The target is a leucine-rich repeat domain-containing protein from Treponema sp.

Target sequence: ISVLGNEELPVNHLEFIRCPKLEDLEEFPSKFPNLTYLKFDHCKNIKDYSPLAKLKNLEELHIFESAPIADFSFLREMEKLSSVRIFKTKVIASDTTILDEIPAKVELCLTD

Starting binder sequence: ERAAYDDLPNNFKVRVERDPDGNNLKLVFLNPALDAAEFLRRLDRVVAAARRVADRGGDPVEVYRELLEAEGFEVEER

In silico complex, binder last:
Amino acid sequence: ISVLGNEELPVNHLEFIRCPKLEDLEEFPSKFPNLTYLKFDHCKNIKDYSPLAKLKNLEELHIFESAPIADFSFLREMEKLSSVRIFKTKVIASDTTILDEIPAKVELCLTD
Amino acid sequence: ERAAYDDLPNNFKVRVERDPDGNNLKLVFLNPALDAAEFLRRLDRVVAAARRVADRGGDPVEVYRELLEAEGFEVEER
Repeated sequence: ISVLGNEELPVNHLEFIRCPKLEDLEEFPSKFPNLTYLKFDHCKNIKDYSPLAKLKNLEELHIFESAPIADFSFLREMEKLSSVRIFKTKVIASDTTILDEIPAKVELCLTD
Repeated sequence: ERAAYDDLPNNFKVRVERDPDGNNLKLVFLNPALDAAEFLRRLDRVVAAARRVADRGGDPVEVYRELLEAEGFEVEER
């Protein structure tokens, strides 16, 4: 195995659109550790966003019309984030103070 | 609206695009029936196959397109 055998996938931009079977993200970040852009759109059944904390190079996170967000603490570990957009997605987290504390630009548009 | 995606069949669809600088890939998965475990398992095989052919050169976009098709993904053309 040559150049790619010890290297990560050259994928830096990933979108999941209308993936209702996407539920458990635990193994996901190890497949795409070099992502800079990640979008979930109509992914209604994601159980937990906390595995996204492992995406250390992520710059933009967009969550559109997807599963409710119960906890924002994973964002603290994502040191390269510059933009977080959460549109038409229920926020059930009781503590949203982290959104004011991270350096990323946060755009929040709730449907409820 | 996302009308184009709403018309797509229930399958393992993926769009593969090249970053403007040509060295990185953008993947867009459109698959209402695909579960995460099966998706990731098929991607593991794509990555393993890509690693086996990486030193032959060639366009990474075309390599990934062919390998994704071999795993049953319907790849959108660009």

Every structure and effect described here comes from comparing computed models, and none has been measured.

## Design 1: position 32

Mutating the binder's proline 32 to phenylalanine is predicted to strengthen binding. In this loop, proline only grazes the target from Arg18 to Lys21, whereas phenylalanine rests against target Cys19. The larger ring probably buries surface that proline cannot reach. Binder Ala36 and Phe39 also gain contact with target Phe28. This design becomes the template, the best so far, on which further mutations are made.

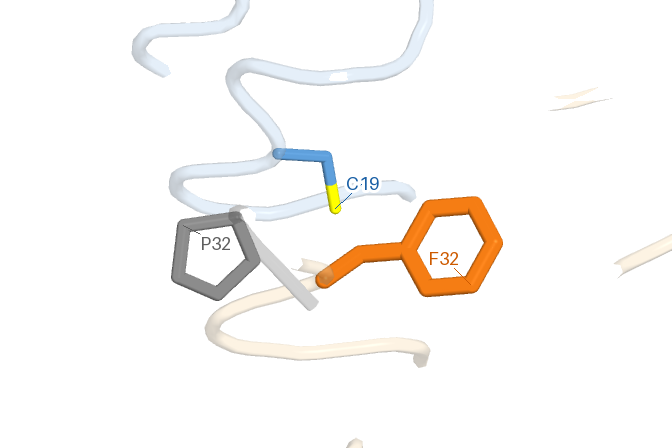
Proline 32 to phenylalanine beside target Cys19, with the old binder laid onto the new pose, the old side chain gray, the new one orange and target residues blue. Dashes in these pictures mark polar contacts in a single prediction; the description keeps to bonds found in a majority of the models.

## Design 2: position 34

With leucine 34 changed to valine, predicted binding is essentially unchanged. Both side chains merely brush target Lys21, so shortening this loop residue probably gives up little. We keep the template.

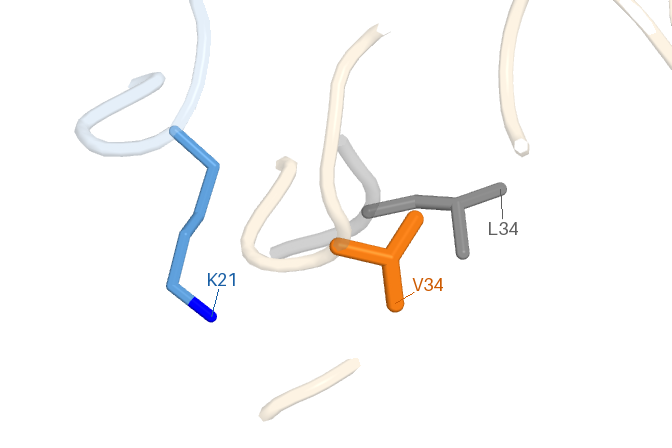
Leucine 34 to valine, with target Lys21.

## Design 3: positions 28 and 39

Together, valine 28 to lysine and phenylalanine 39 to tryptophan are predicted to weaken binding greatly. On the binder's second strand, lysine keeps valine's contact with target Glu15 but loses Ile17. In the first helix, tryptophan still meets target Phe16 and Phe28 and adds Phe32. Its bulk may crowd this aromatic cluster, but either mutation could be responsible. Neither is kept.

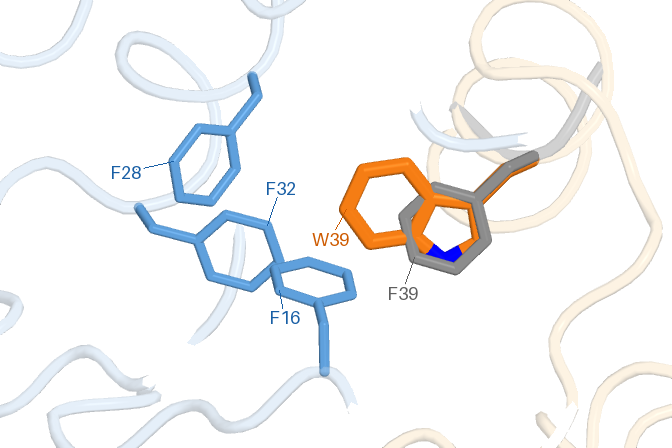
Phenylalanine 39 to tryptophan, with target Phe16, Phe28 and Phe32.

## Design 4: position 40

Predicted affinity falls when leucine 40 becomes glutamate. From the first helix, leucine lies against target Glu27, Phe28 and Lys31, while glutamate retains only Glu27. The likely cost is lost hydrophobic packing, along with a negative charge placed beside another. The template stays.

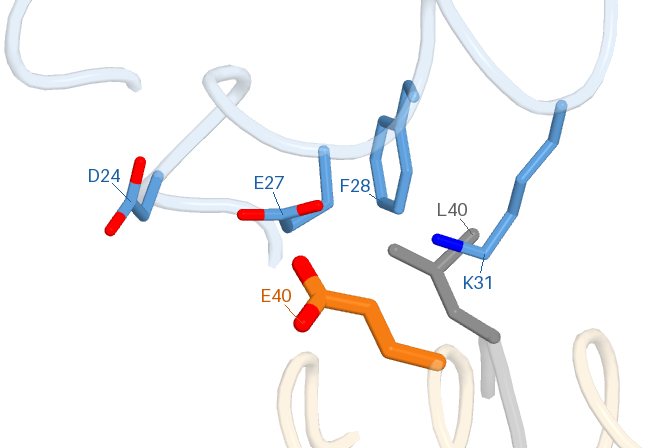
Leucine 40 to glutamate, with target Asp24, Glu27, Phe28 and Lys31.

## Design 5: positions 28 and 54

Next come valine 28 to tyrosine and alanine 54 to valine, and predicted binding is reduced. Tyrosine stays on target Glu15 but trades Ile17 for His13. In the first helix, valine fails to maintain alanine's contact with target Leu4. Both sites may favor compact side chains, though their effects cannot be separated. We discard the pair.

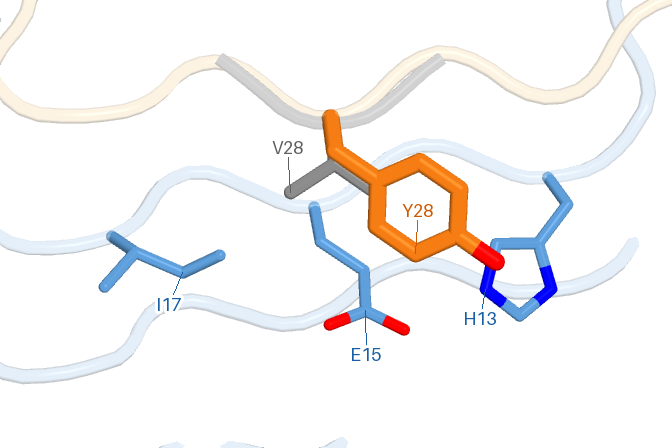
Valine 28 to tyrosine, with target His13, Glu15 and Ile17.

## Design 6: positions 35 and 39

Combining aspartate 35 to serine with phenylalanine 39 to asparagine is predicted to be very damaging. The loop serine makes closer contact with target Lys21 than aspartate does. Asparagine, however, has no stable partner, where phenylalanine meets target Phe16 and Phe28. Losing that aromatic packing is a plausible cause, although it is not tested alone. The template stands.

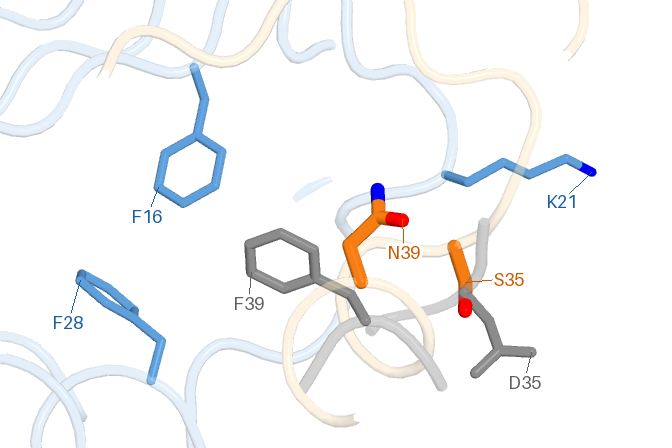
Phenylalanine 39 to asparagine and aspartate 35 to serine, with target Phe16, Lys21 and Phe28.

## Design 7: position 44

Changing aspartate 44 to proline sends predicted affinity sharply down. Aspartate forms a salt bridge with target Lys31; with proline, the binder cannot be placed reliably, so we have no new contacts to read. Proline lacks the backbone NH needed for helical hydrogen bonding and may distort the first helix. It is dropped.

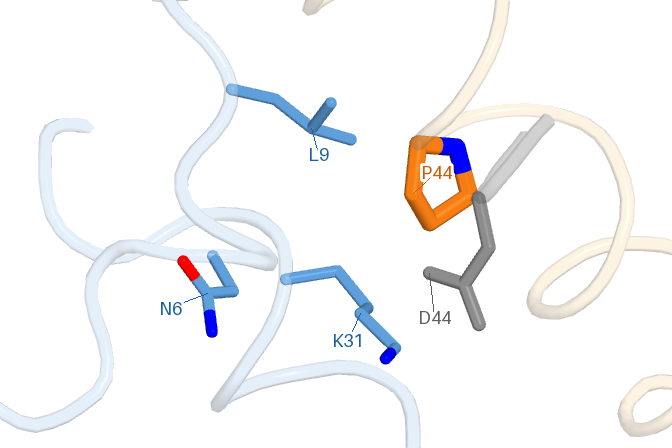
Aspartate 44 to proline, with target Asn6, Leu9 and Lys31.

## Design 8: positions 29 and 64

Phenylalanine 29 to leucine, paired with tyrosine 64 to asparagine, is predicted to weaken binding severely. In the template, Phe29 lies on target Leu14 and Phe16 while its backbone pairs with Glu15 and Ile17. Tyr64, in the second helix, covers target Leu4, Leu9 and Pro10. The mutant's position is uncertain, perhaps because hydrophobic support shrinks at both sites at once. Neither change carries forward.

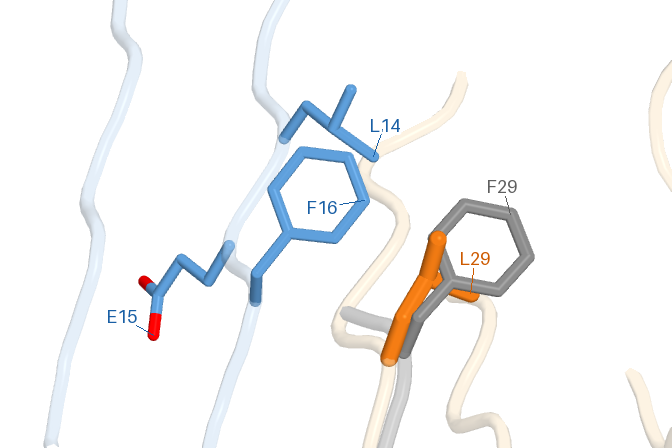
Phenylalanine 29 to leucine, with target Leu14, Glu15 and Phe16.

## Design 9: positions 25 and 40

With leucine 25 to phenylalanine and leucine 40 to lysine, predicted binding is greatly reduced. On the second strand, phenylalanine preserves the backbone hydrogen bonds to target Pro10 and Asn12 and the packing on Pro10. Lysine loses leucine's packing on target Phe28 and Lys31 and brings its positive charge close to that same Lys31. This echoes the glutamate result, though Phe25 may contribute too. The template is retained.

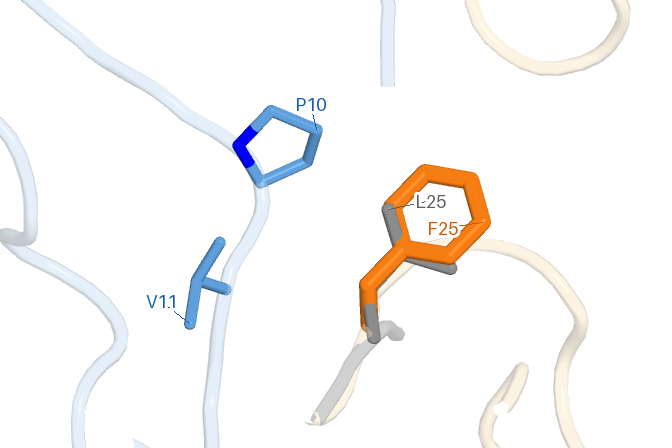
Leucine 25 to phenylalanine, with target Pro10 and Val11.

## Design 10: positions 28 and 47

Predicted affinity rises with valine 28 to threonine and valine 47 to arginine. Threonine, branched like valine, keeps the contacts with target Glu15 and Ile17. From the first helix, arginine still lies along target Glu8 and Leu9, but replaces packing on Glu7 with a hydrogen bond to its backbone. A long, positive side chain plausibly suits this acidic loop. Binder Arg51 also gains a hydrogen bond to the backbone of target Gly5. Neither mutation is isolated, and both enter the template.

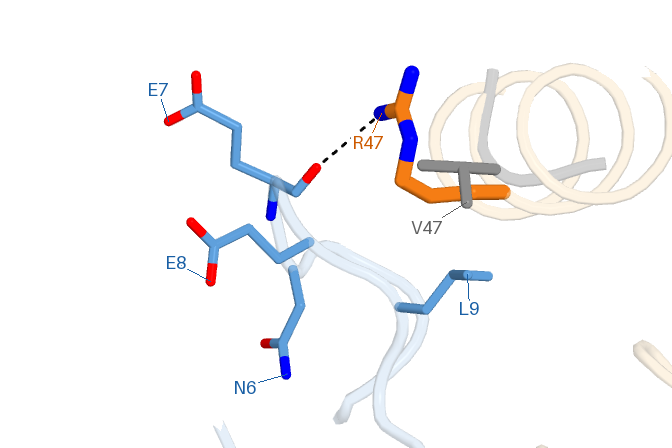
Valine 47 to arginine, with target Asn6, Glu7, Glu8 and Leu9.

## Design 11: positions 5 and 51

Tyrosine 5 to threonine and arginine 51 to leucine are predicted to be tolerated, with no clear change. Neither loop residue at position 5 holds a steady target contact. In the first helix, leucine loses the hydrogen bonds to the backbone of target Leu4 and Gly5, yet still covers Gly5, Asn6 and Glu7. That packing may be enough. We stay with the template.

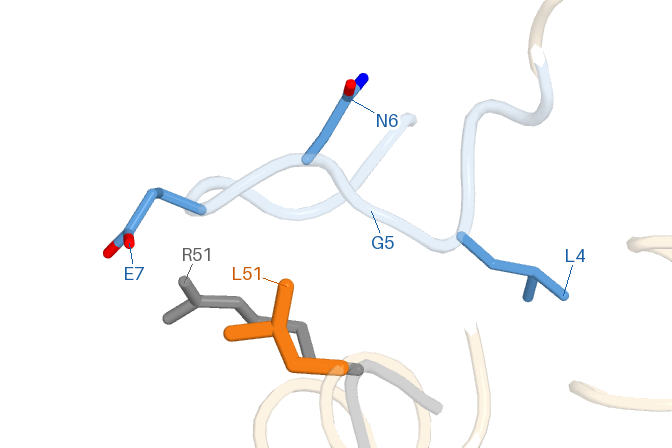
Arginine 51 to leucine, with target Leu4, Gly5, Asn6 and Glu7.

## Design 12: positions 25 and 51

Leucine 25 to isoleucine together with arginine 51 to alanine is predicted to weaken binding. Isoleucine keeps the backbone pairing and adds packing on target Pro10 and Val11. Alanine gives up arginine's contacts from target Leu4 to Glu7 and touches only Val3, while binder Ala54 and Pro60 lose Leu4. Since leucine is tolerated at 51, that site may need length more than charge, though Ile25 could share the blame. Both are set aside.

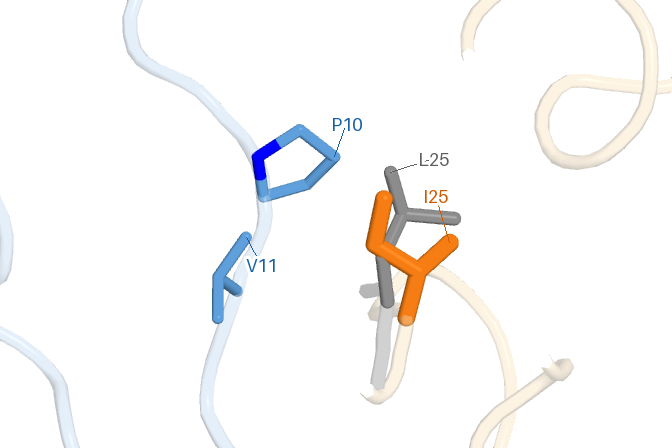
Leucine 25 to isoleucine, with target Pro10 and Val11.

## Design 13: positions 24 and 29

When we make asparagine 24 to tyrosine and phenylalanine 29 to tryptophan, predicted affinity falls. The loop tyrosine extends asparagine's contacts with target Pro10 and Asn12 to Val3, Val11 and Asn34. Tryptophan keeps phenylalanine's partners, although binder Phe32 loses target Phe16. These contacts do not readily explain the decline, and the template is unchanged.

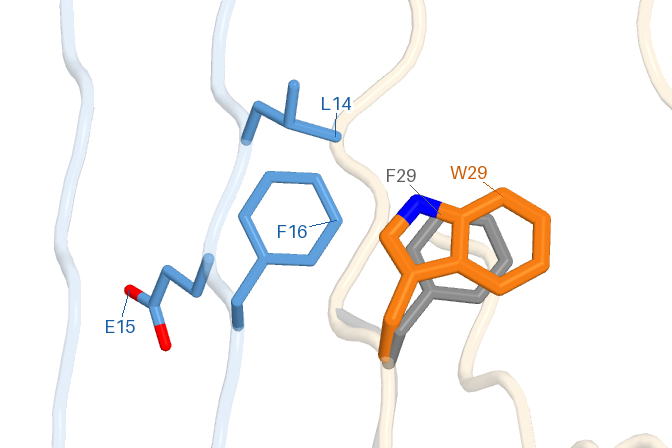
Phenylalanine 29 to tryptophan, with target Leu14, Glu15 and Phe16.

## Design 14: positions 23 and 50

Asparagine 23 to tyrosine plus alanine 50 to isoleucine is predicted to be highly damaging. Both original residues are barely in reach of the target. Now the loop tyrosine rests on target Val3, and the helical isoleucine on Leu4 and Leu9. Elsewhere, binder Asn24, Phe32 and Phe39 lose target Pro10, Phe16 and Phe28, respectively. The added bulk may shift the binder's fit, and we keep neither mutation.

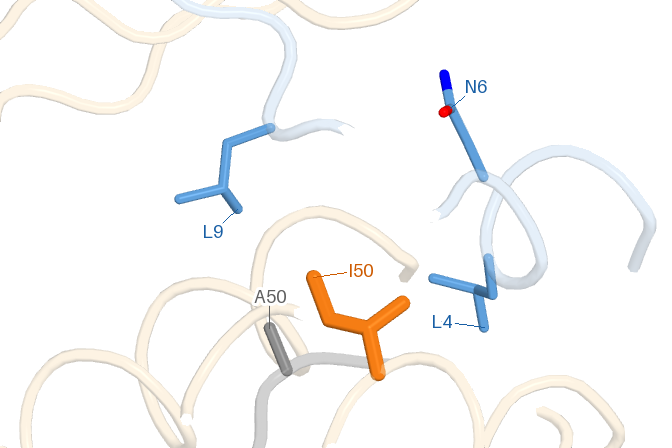
Alanine 50 to isoleucine, with target Leu4, Asn6 and Leu9.

## Design 15: positions 4 and 36

With alanine 4 to arginine and alanine 36 to threonine, predicted binding is improved. Loop position 4 has no lasting target contact before or after. In the first helix, threonine gives up alanine's packing on target Phe28. Instead, its backbone hydrogen-bonds to that of target Lys21, and its hydroxyl to the backbone of Lys21 and Glu23. Binder Ala33 also gains a hydrogen bond to Lys21. Securing this loop is the likelier explanation, though Arg4 may help indirectly. Both join the template.

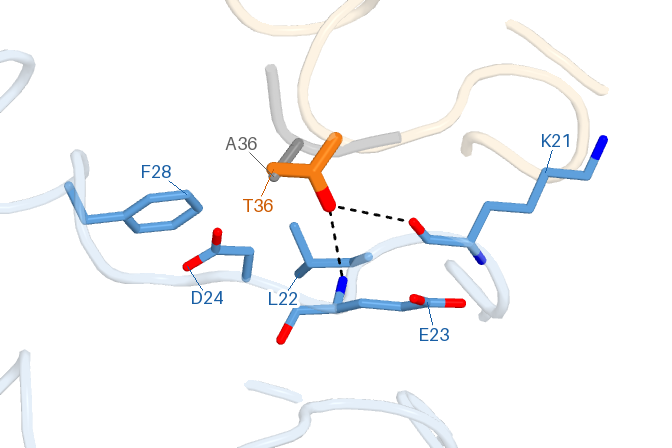
Alanine 36 to threonine, with target Lys21, Leu22, Glu23, Asp24 and Phe28.

## Design 16: positions 26 and 40

Predicted affinity drops steeply with lysine 26 to aspartate and leucine 40 to phenylalanine. On the second strand, aspartate still touches target His13, but puts a negative charge near target Glu15. Phenylalanine keeps leucine's current contacts with target Glu27, Lys31 and Phe32 and adds Phe28. Meanwhile, binder Leu25 loses its backbone bond to target Asn12. Repulsion or crowding could be loosening the strand pairing, so either mutation may be at fault. The template holds.

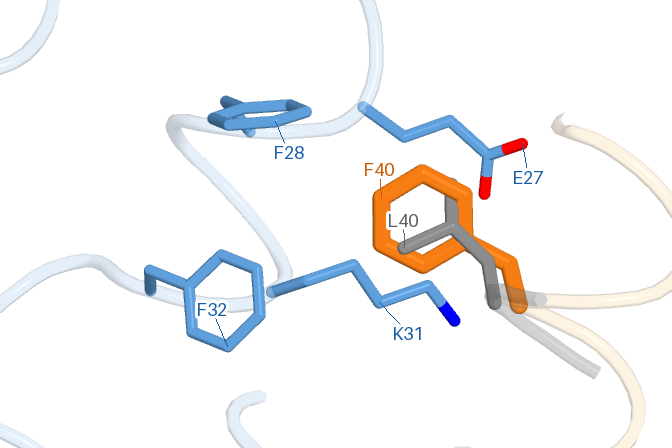
Leucine 40 to phenylalanine, with target Glu27, Phe28, Lys31 and Phe32.

## Design 17: position 44

Mutating aspartate 44 to serine leaves predicted binding about the same. A hydrogen bond to target Lys31 replaces the salt bridge. The charge therefore seems dispensable, which supports helix distortion as the problem with proline. Aspartate stays in the template.

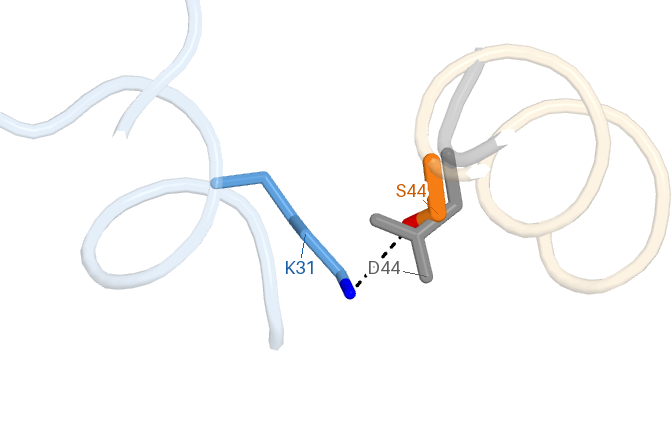
Aspartate 44 to serine, with target Lys31.

## What the predictions favor

The best overall is design 15, which carries Arg4, Thr28, Phe32, Thr36 and Arg47. Its predicted binding is far stronger than the starting binder's, and its interface is modelled with confidence.

Final binder sequence: ERARYDDLPNNFKVRVERDPDGNNLKLTFLNFALDTAEFLRRLDRVRAAARRVADRGGDPVEVYRELLEAEGFEVEER

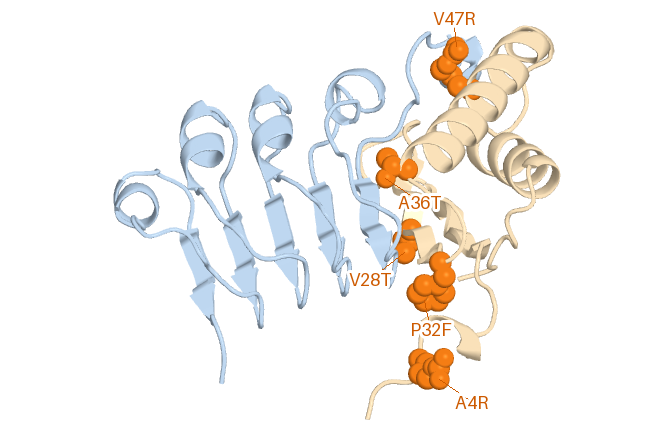
The whole final complex, with the target pale blue, the binder pale orange and side chains that differ from the start as orange spheres.

The predictions favor a binder strand whose Leu25, Leu27 and Phe29 pair with the target backbone from Pro10 to Ile17. A compact, branched residue at 28 keeps contact with target Ile17. For the target's hydrophobic surface, they favor binder Phe29 and Phe39 against Phe16, Leu40 against Phe32, and Tyr64 over Leu4, Leu9 and Pro10.

Around the target's loops, they favor an aromatic ring at binder position 32, which ends up on Arg18 and Pro20, and side chains that hydrogen-bond to backbone: Thr36 at Lys21 and Glu23, and Arg47 at Glu7. Position 51 accepts arginine or leucine along target Gly5 to Glu7, and position 44 accepts aspartate or serine facing target Lys31.

The clearest things to avoid are proline at binder position 44 and glutamate at 40. Paired mutations also caution, less firmly, against other replacements at 25, 29, 39, 40 and 64, a negative charge at 26, alanine at 51, and extra bulk at 23, 24, 28, 50 and 54. On this target, a larger side chain often makes new contacts while predicted affinity falls.